Q: The target is a YbgC/FadM family acyl-CoA thioesterase from Alphaproteobacteria.

Target sequence: MNNNFENLDGSITGDKHFYRLRVFYEDTDSGQIVYHTNYLKYFERARSSLLNLLKIDQLNLKKEFDIILVVKKVDVNWYKSAKLNDKLVIETCLKYAKNSSITLNQIAFKYDSNNHEHELLVSGVIQIVAINSQNKVRRMNSILNHKFFQNKS

Starting minibinder: GRLVPASTEDVDLEFSDEELRRLTGGDASEAAAVNVALERFSGRLDALPFPGRLKIDVDRDRDGRWRVRVEITRYERR

Predicted starting complex, target first:
Amino acid sequence: MNNNFENLDGSITGDKHFYRLRVFYEDTDSGQIVYHTNYLKYFERARSSLLNLLKIDQLNLKKEFDIILVVKKVDVNWYKSAKLNDKLVIETCLKYAKNSSITLNQIAFKYDSNNHEHELLVSGVIQIVAINSQNKVRRMNSILNHKFFQNKS
Amino acid sequence: GRLVPASTEDVDLEFSDEELRRLTGGDASEAAAVNVALERFSGRLDALPFPGRLKIDVDRDRDGRWRVRVEITRYERR
């Protein structure tokens, strides 16, 4: 058995993370189009994959530091939807970071194999905060100590 | 035409961890709370046309309850 898991967590090029997926029947409304809220699941998978790629283990954050990362705000626009077997790319990049939160841009594109272009489907702005077991907001800087999460000048 | 807001719908719900586990078969995560709120908000999300906009605000209070506010806007062409 070959145990190659390369690219499971996507890849980083420059200041952007790319997570690829194919639309399965379970993602769709009776096999037609991807259900609106499933794009939030795609965005979450991309965020979790990014953290893994950066060696930020969410289980370890909870166990060792009493911290979980939670979504505080979502602002998503749907323009078009994908269909069964479409190939999608989720792009994630930092919009800006503050002491106790980060704000990400996340965009879903459909790859068009006929012209090798990407079609915009969904765009979003997602604010993430860290909270502890007493539900108090904690500083993000030491938790996400990676250049991906540093503001650009 | 341009796209203008046609309707806006919202819901503001809160859930204990126990309620979420019962509703989801064991999942009391933030994602579970959001999913339950979206389902209760409207079983008609699949009927919303594109384009649309979704805003979600989530809070975790000190008693460990999730509070979820969802706002969905539909657009139409004029």

A: Every structure and every effect on binding here is a computational judgment, drawn from how a structure prediction model rates the interface rather than from measurement.

Q: What does G64A do? The binder's Gly64, in strand 3, only grazes target Asn135.

A: Affinity is expected to stay about the same, so the parent sequence keeps glycine. Alanine grazes Asn135 too, and its added methyl group seems to find little to hold.

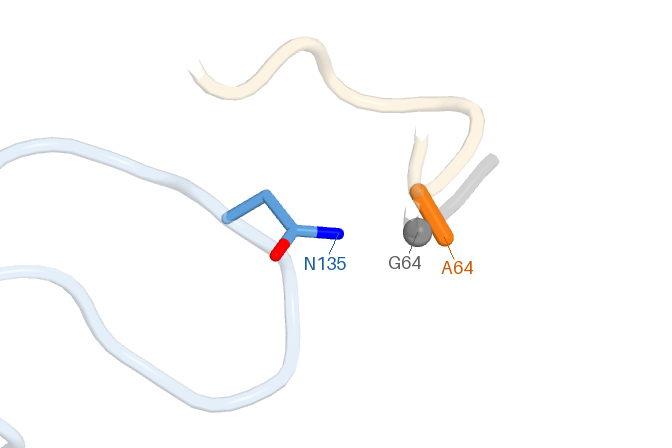
G64A beside target Asn135, with the old residue in gray, the new one in orange and the target's in blue. Throughout, dashed lines are the polar contacts of just the one model drawn; the description keeps to bonds found in a majority of the models.

Q: And S29D? The binder's Ser29 sits in a loop, with no consistent target contact.

A: This is expected to enhance affinity, and the design becomes the parent sequence. The new aspartate rests against target Ile131. Binder Leu38 and Phe50 gain contacts with target Leu40 and Ile33, respectively, while binder Glu30 lets go of target Val71. Since the added charge forms no salt bridge, the benefit may come from this redistributed packing.

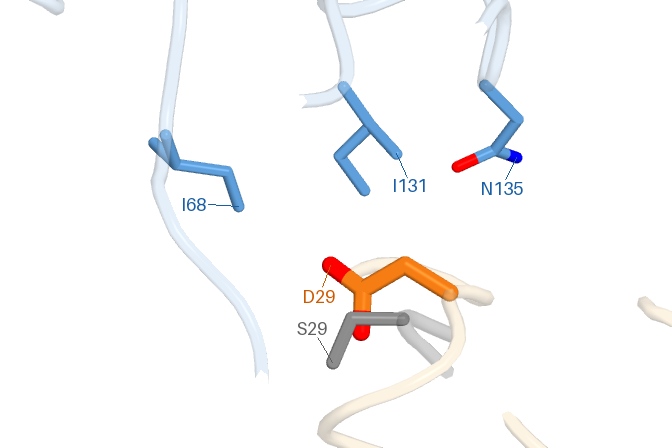
S29D near target Ile68, Ile131 and Asn135, with the old binder overlaid on the new pose.

Q: What about D46A+V58D? In binder helix 2, Asp46 lies against target Tyr35 and hydrogen-bonds to the backbone of His36 and Thr37 and to the Thr37 side chain. In strand 2, binder Val58 pairs its backbone with target Lys72.

A: The pair is expected to reduce affinity sharply and is dropped. Ala46 still meets Tyr35 but loses the hydrogen bonds. Asp58 keeps the backbone pairing, though neighboring Asp59 loses its salt bridge to Lys72. The missing bonds at position 46 are a plausible cause, but either mutation could contribute.

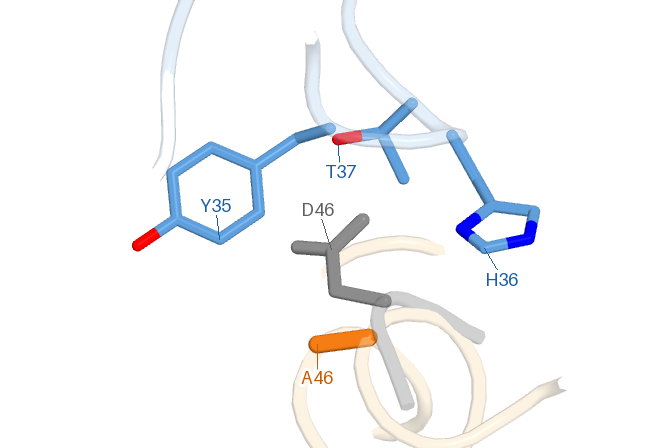
D46A with target Tyr35, His36 and Thr37.

Q: How does L48R+L54I fare? The binder's loop residue Leu48 touches target His36 and bonds to it through its backbone. Binder Leu54 pairs with target Val76 and leans on Trp78.

A: It is expected to hurt badly, so both leucines stay. Ile54 preserves the strand contacts, whereas Arg48 loses His36 and only brushes target Ile33. Binder Leu45 also loses its bond to His36. That suggests trouble around the loop, although this design does not separate the two mutations.

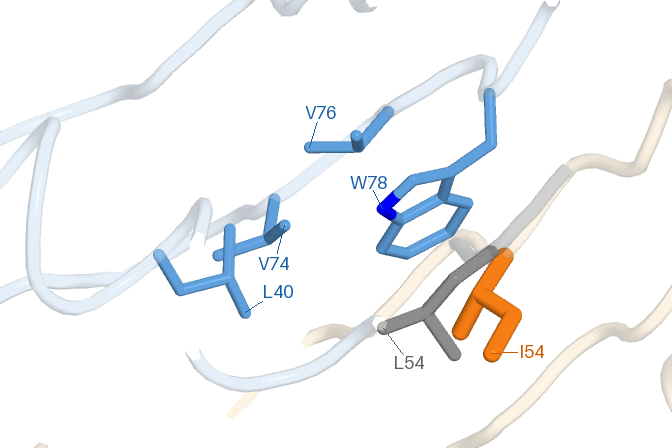
L54I among target Leu40, Val74, Val76 and Trp78.

Q: Binder Ala31, in helix 2, sits against target Val70. What happens with A31V?

A: Valine is expected to reduce affinity and is not kept. It contacts target Leu40 instead, and binder Leu48 stops packing against target His36. A bulkier, branched side chain may keep the helix from seating as it does with alanine.

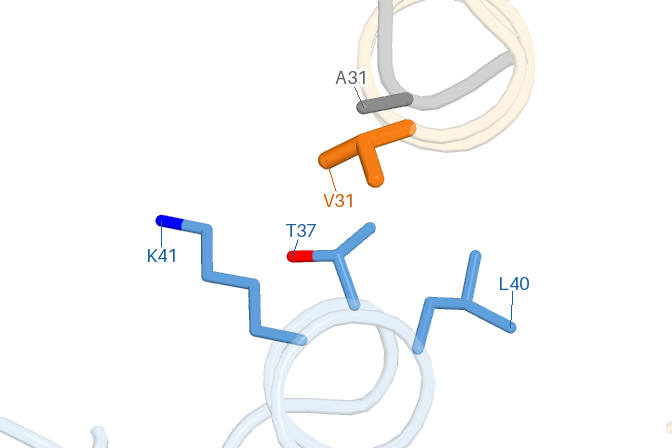
A31V near target Thr37, Leu40 and Lys41, with the old binder overlaid on the new pose.

Q: In strand 2, binder Arg53 forms a salt bridge with target Asp75 and lies along Asn77. What of R53L?

A: It is expected to hurt greatly, so arginine remains. Leu53 touches target Asn77 and Tyr79, but the salt bridge is gone and the binder shifts, losing helix contacts with target Tyr35, His36 and Leu40. The charge pair probably helps fix the strand's position.

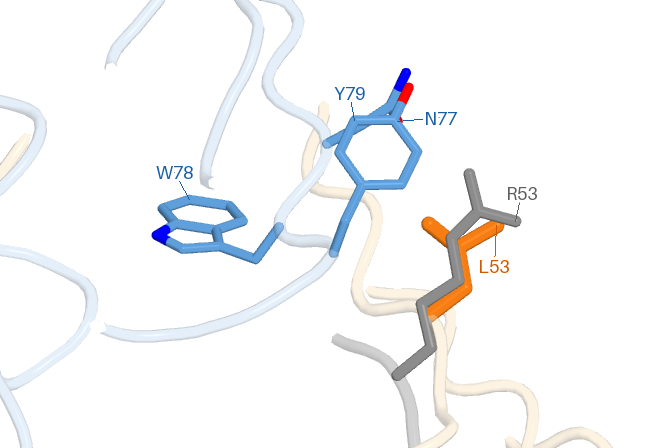
R53L with target Asn77, Trp78 and Tyr79, the two binders superimposed.

Q: What does L48K do on its own, given binder Leu48's packing and backbone bond with target His36?

A: Lysine is expected to reduce affinity, and the parent sequence stands. Lys48 is left with only a glancing contact with His36. As with arginine, a long, charged side chain seems to settle here less well than leucine.

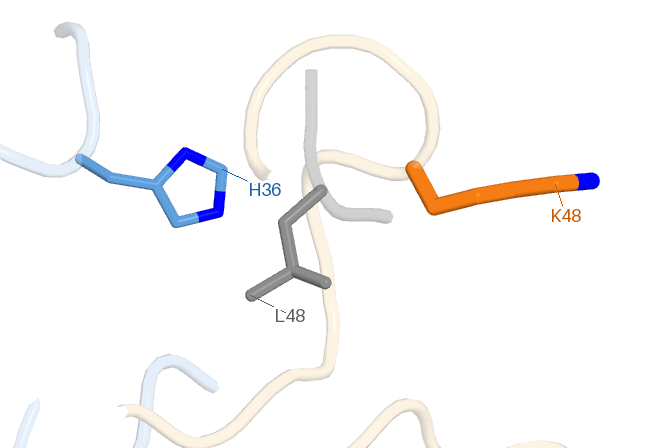
L48K beside target His36.

Q: And D46S, where the binder's aspartate engages target Tyr35, His36 and Thr37?

A: This is expected to hurt and is set aside. Ser46 merely skims Tyr35 and makes none of the hydrogen bonds. A short hydroxyl side chain apparently cannot replace a carboxylate, whose two oxygens can accept several bonds at once.

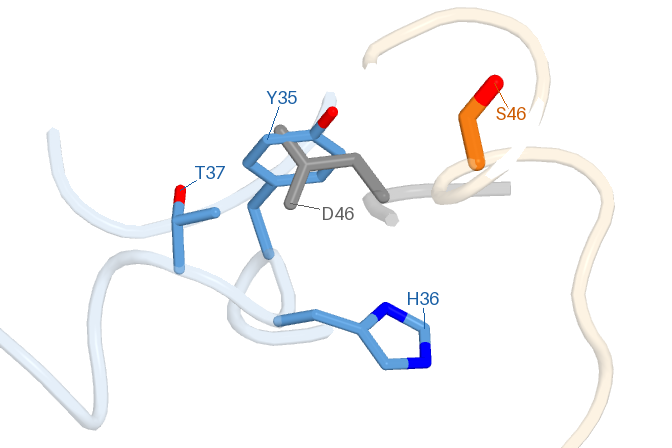
D46S with target Tyr35, His36 and Thr37.

Q: What about F50E+D59N? The binder's loop residue Phe50 contacts target Ile33, His36 and Trp78 through Ser81. Binder Asp59, in strand 2, has a salt bridge to target Lys72.

A: Together they are expected to enhance affinity greatly, and both join S29D in the parent sequence. Glu50 hydrogen-bonds to His36 and the Ser81 backbone while still touching Tyr79 and Lys80. Asn59 holds Lys72 through a hydrogen bond. Binder Leu45 and Leu48 now rest on target Trp78, with Leu48 leaving His36. Glutamate may satisfy polar groups that phenylalanine cannot while the leucines take over the tryptophan, but the credit belongs to the pair.

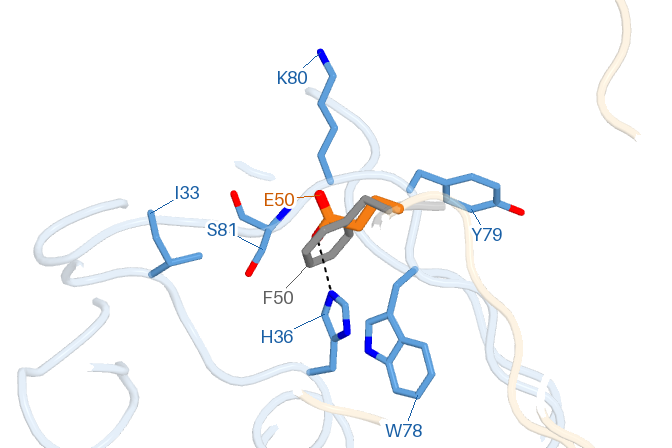
F50E among target Ile33, His36, Trp78, Tyr79, Lys80 and Ser81.

Q: With binder Leu48 now against target Trp78, what does L48I do?

A: It is expected to reduce affinity severely, so leucine stays. Ile48 loses Trp78 and hardly reaches target His36, and the binder adopts a different pose. Hydrophobicity alone seems insufficient, perhaps because isoleucine branches closer to the backbone and fits the loop differently.

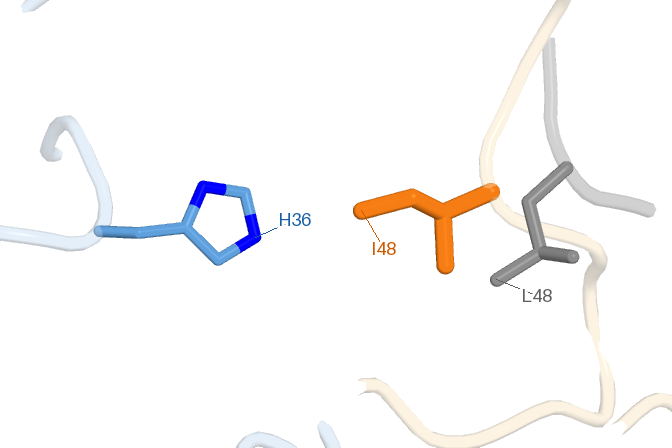
L48I near target His36, with the old binder overlaid on the new pose.

Q: How about D46I? Binder Asp46 still bonds to target His36 and Thr37, and nestles against Tyr35 and Thr37.

A: Isoleucine is expected to hurt greatly and is not adopted. It makes only faint contact with His36, and the binder docks differently. A nonpolar side chain cannot accept hydrogen bonds, which likely removes an anchor for helix 2.

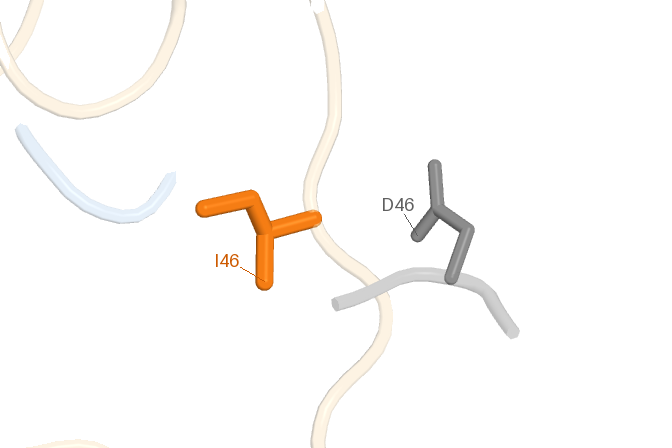
D46I with the binders superimposed and no target residue near enough to draw.

Q: In helix 2, binder Glu30 touches target Val70 and Lys72, and binder Val34 touches target Val71. What comes of E30F+V34I?

A: Predicted affinity is essentially unchanged, and neither is carried forward. Phe30 lies against target Val70 and Ile131, and Ile34 keeps Val71. However, binder Asp29 loses Ile131 and binder Ala31 loses Val70, so the larger side chains may simply trade one set of contacts for another.

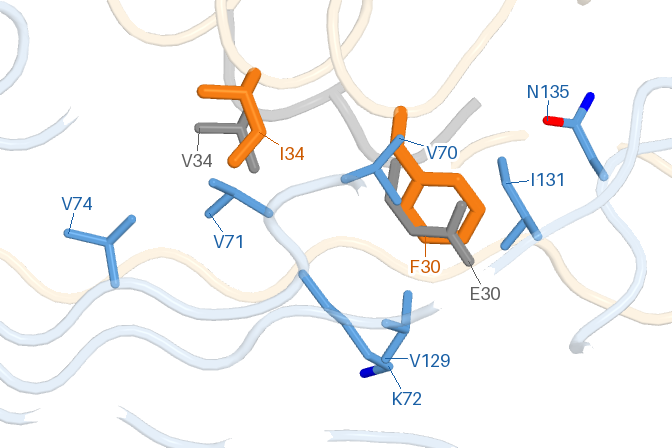
E30F+V34I with target residues including Val70, Val71, Lys72 and Ile131.

Q: And E50L+R53V? Binder Glu50 bonds to target His36 and Ser81, while binder Arg53 pairs with target Asp75 and touches Asn77.

A: This design is expected to reduce affinity steeply and is discarded. The pose changes, leaving Val53 against target Tyr79 and Leu50 just brushing it. Neither side chain can supply the former polar bonds, a likely cause, though each mutation's share is unknown.

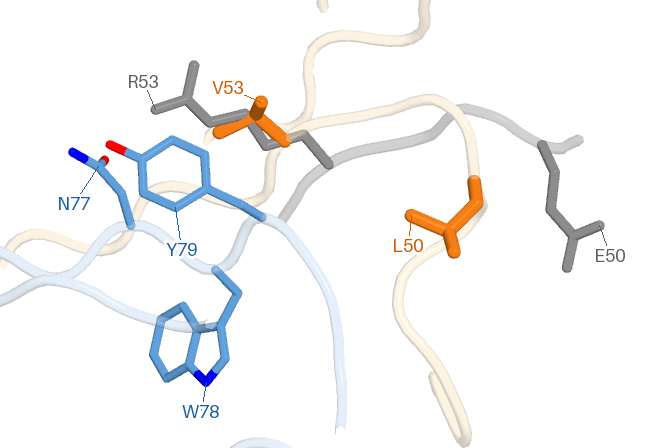
E50L+R53V near target Asn77, Trp78 and Tyr79, the two binders superimposed.

Q: What about R53H+W66N? Besides binder Arg53, with its links to target Asp75 and Asn77, this changes binder Trp66, which lies against target Asn135 from strand 3.

A: The combination is expected to hurt badly, leaving the parent sequence as it is. In a different pose, His53 hydrogen-bonds to Asn77 and touches target Tyr79 but lacks the salt bridge, and Asn66 has no lasting contact. Histidine, shorter and mostly neutral, may be a poor partner for Asp75, and losing the tryptophan could matter too.

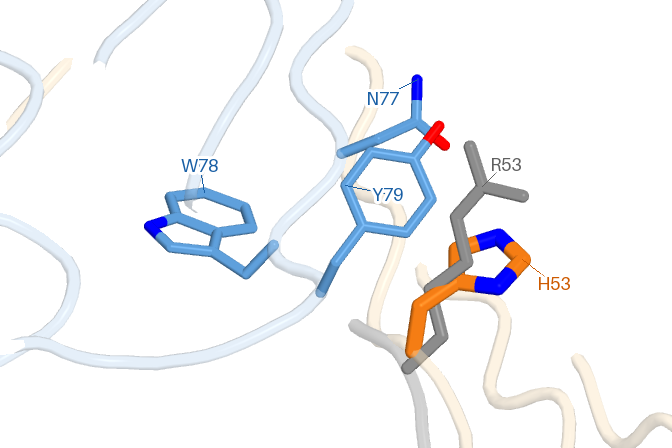
R53H with target Asn77, Trp78 and Tyr79, the old binder overlaid on the new pose.

Q: How does D46Q fare in place of the binder aspartate that bonds to target His36 and Thr37?

A: Glutamine is expected to reduce affinity greatly, so aspartate stays. Gln46 only grazes the target's Asp29 and Tyr35, and the binder shifts, losing contacts with target Val70, Ile131 and Asn135. Taken with alanine, serine and isoleucine, this suggests the site favors a short, negatively charged side chain over one that is merely polar.

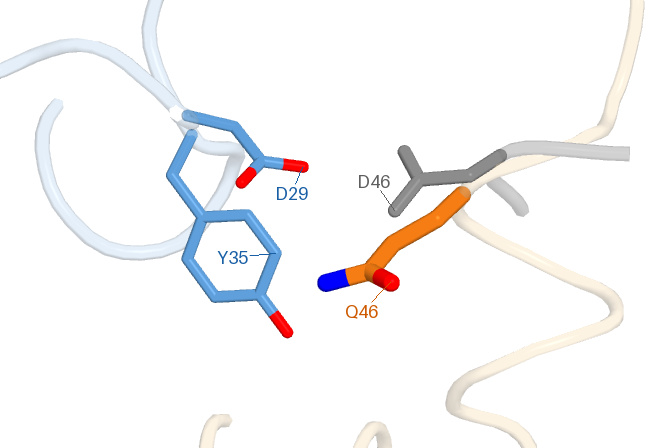
D46Q near target Asp29 and Tyr35, the two binders superimposed.

Q: What does E50V+R53K do? Again, binder Glu50 bonds to target His36 and Ser81, and binder Arg53 engages target Asp75 and Asn77.

A: It is expected to hurt severely and is not kept. Lys53 retains both of arginine's contacts, including the salt bridge. Val50 touches target Tyr79 and Lys80 without the hydrogen bonds, and binder Leu48 comes off target Trp78. This points toward position 50, although lysine is not examined alone.

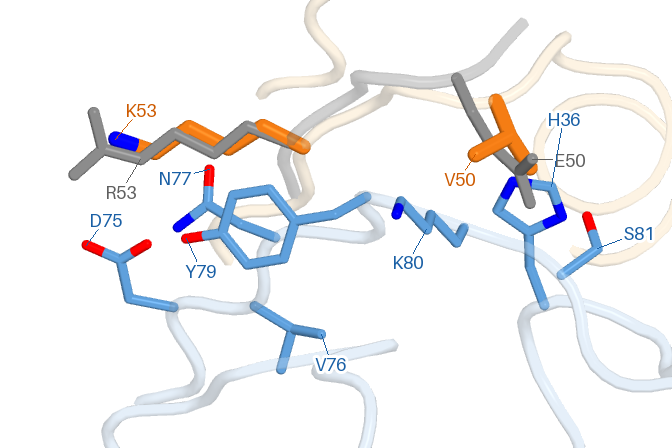
E50V+R53K with target residues including His36, Asp75, Asn77, Tyr79, Lys80 and Ser81.

Q: And S42H+V58Q? Binder Ser42, in helix 2, lightly touches target Thr37, and binder Val58 makes backbone hydrogen bonds with target Lys72.

A: These are expected to reduce affinity sharply, and neither is retained. His42 finds no stable partner, while Gln58 keeps the strand pairing but loses the additional bond to Lys72. Binder Ala28, Asp29 and Ala31 also lose their target contacts. The small local changes do not readily explain so large an effect.

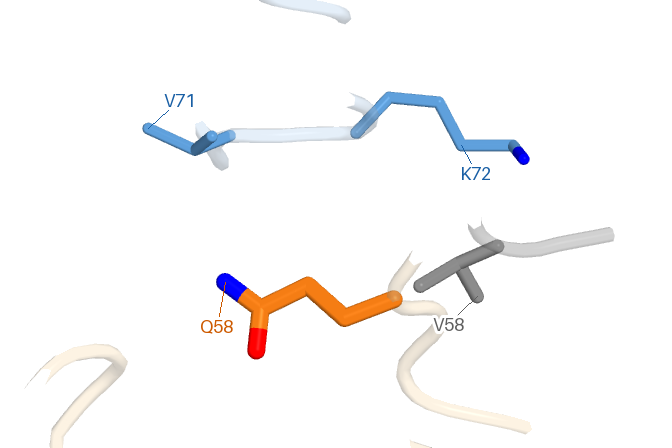
V58Q beside target Val71 and Lys72.

Q: Which design comes out best overall?

A: S29D+F50E+D59N, which is expected to enhance affinity greatly over the start and has a confidently predicted interface.

Final sequence: GRLVPASTEDVDLEFSDEELRRLTGGDADEAAAVNVALERFSGRLDALPEPGRLKIDVNRDRDGRWRVRVEITRYERR

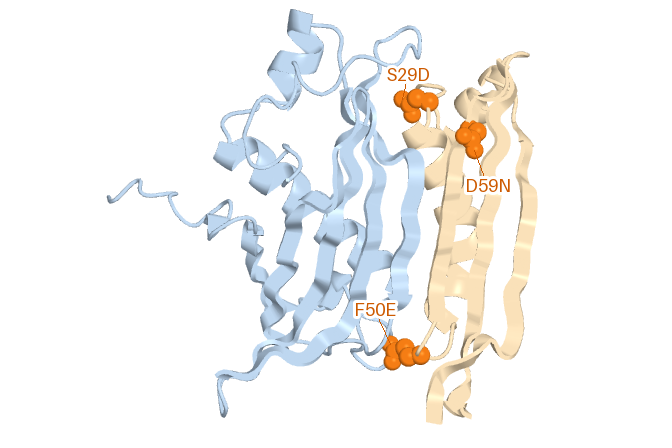
The final complex, with the target in pale blue, the binder in pale orange and the side chains of S29D+F50E+D59N as orange spheres.

Q: What does this target want from a binder?

A: The predictions favor a strand whose backbone, at binder positions 52, 54, 56 and 58, pairs with target Trp78, Val76, Val74 and Lys72. Complementary charges line it, with binder Arg53 facing target Asp75 and binder Asp57 facing target Lys72 and Lys73.

Around target His36, they favor two binder carboxylates: Asp46, which also bonds to target Thr37, and Glu50, which reaches target Ser81, though its gain appears only together with binder Asn59. They also favor leucine at binder position 48 against target Trp78, a small alanine at 31 against target Val70, and aspartate at 29 beside target Ile131.

They argue against neutral replacements for binder Asp46 or Arg53, and against a positive charge or isoleucine at 48. Leucine or valine at 50 and polar side chains at 58 also look unfavorable, though that evidence comes only from paired mutations.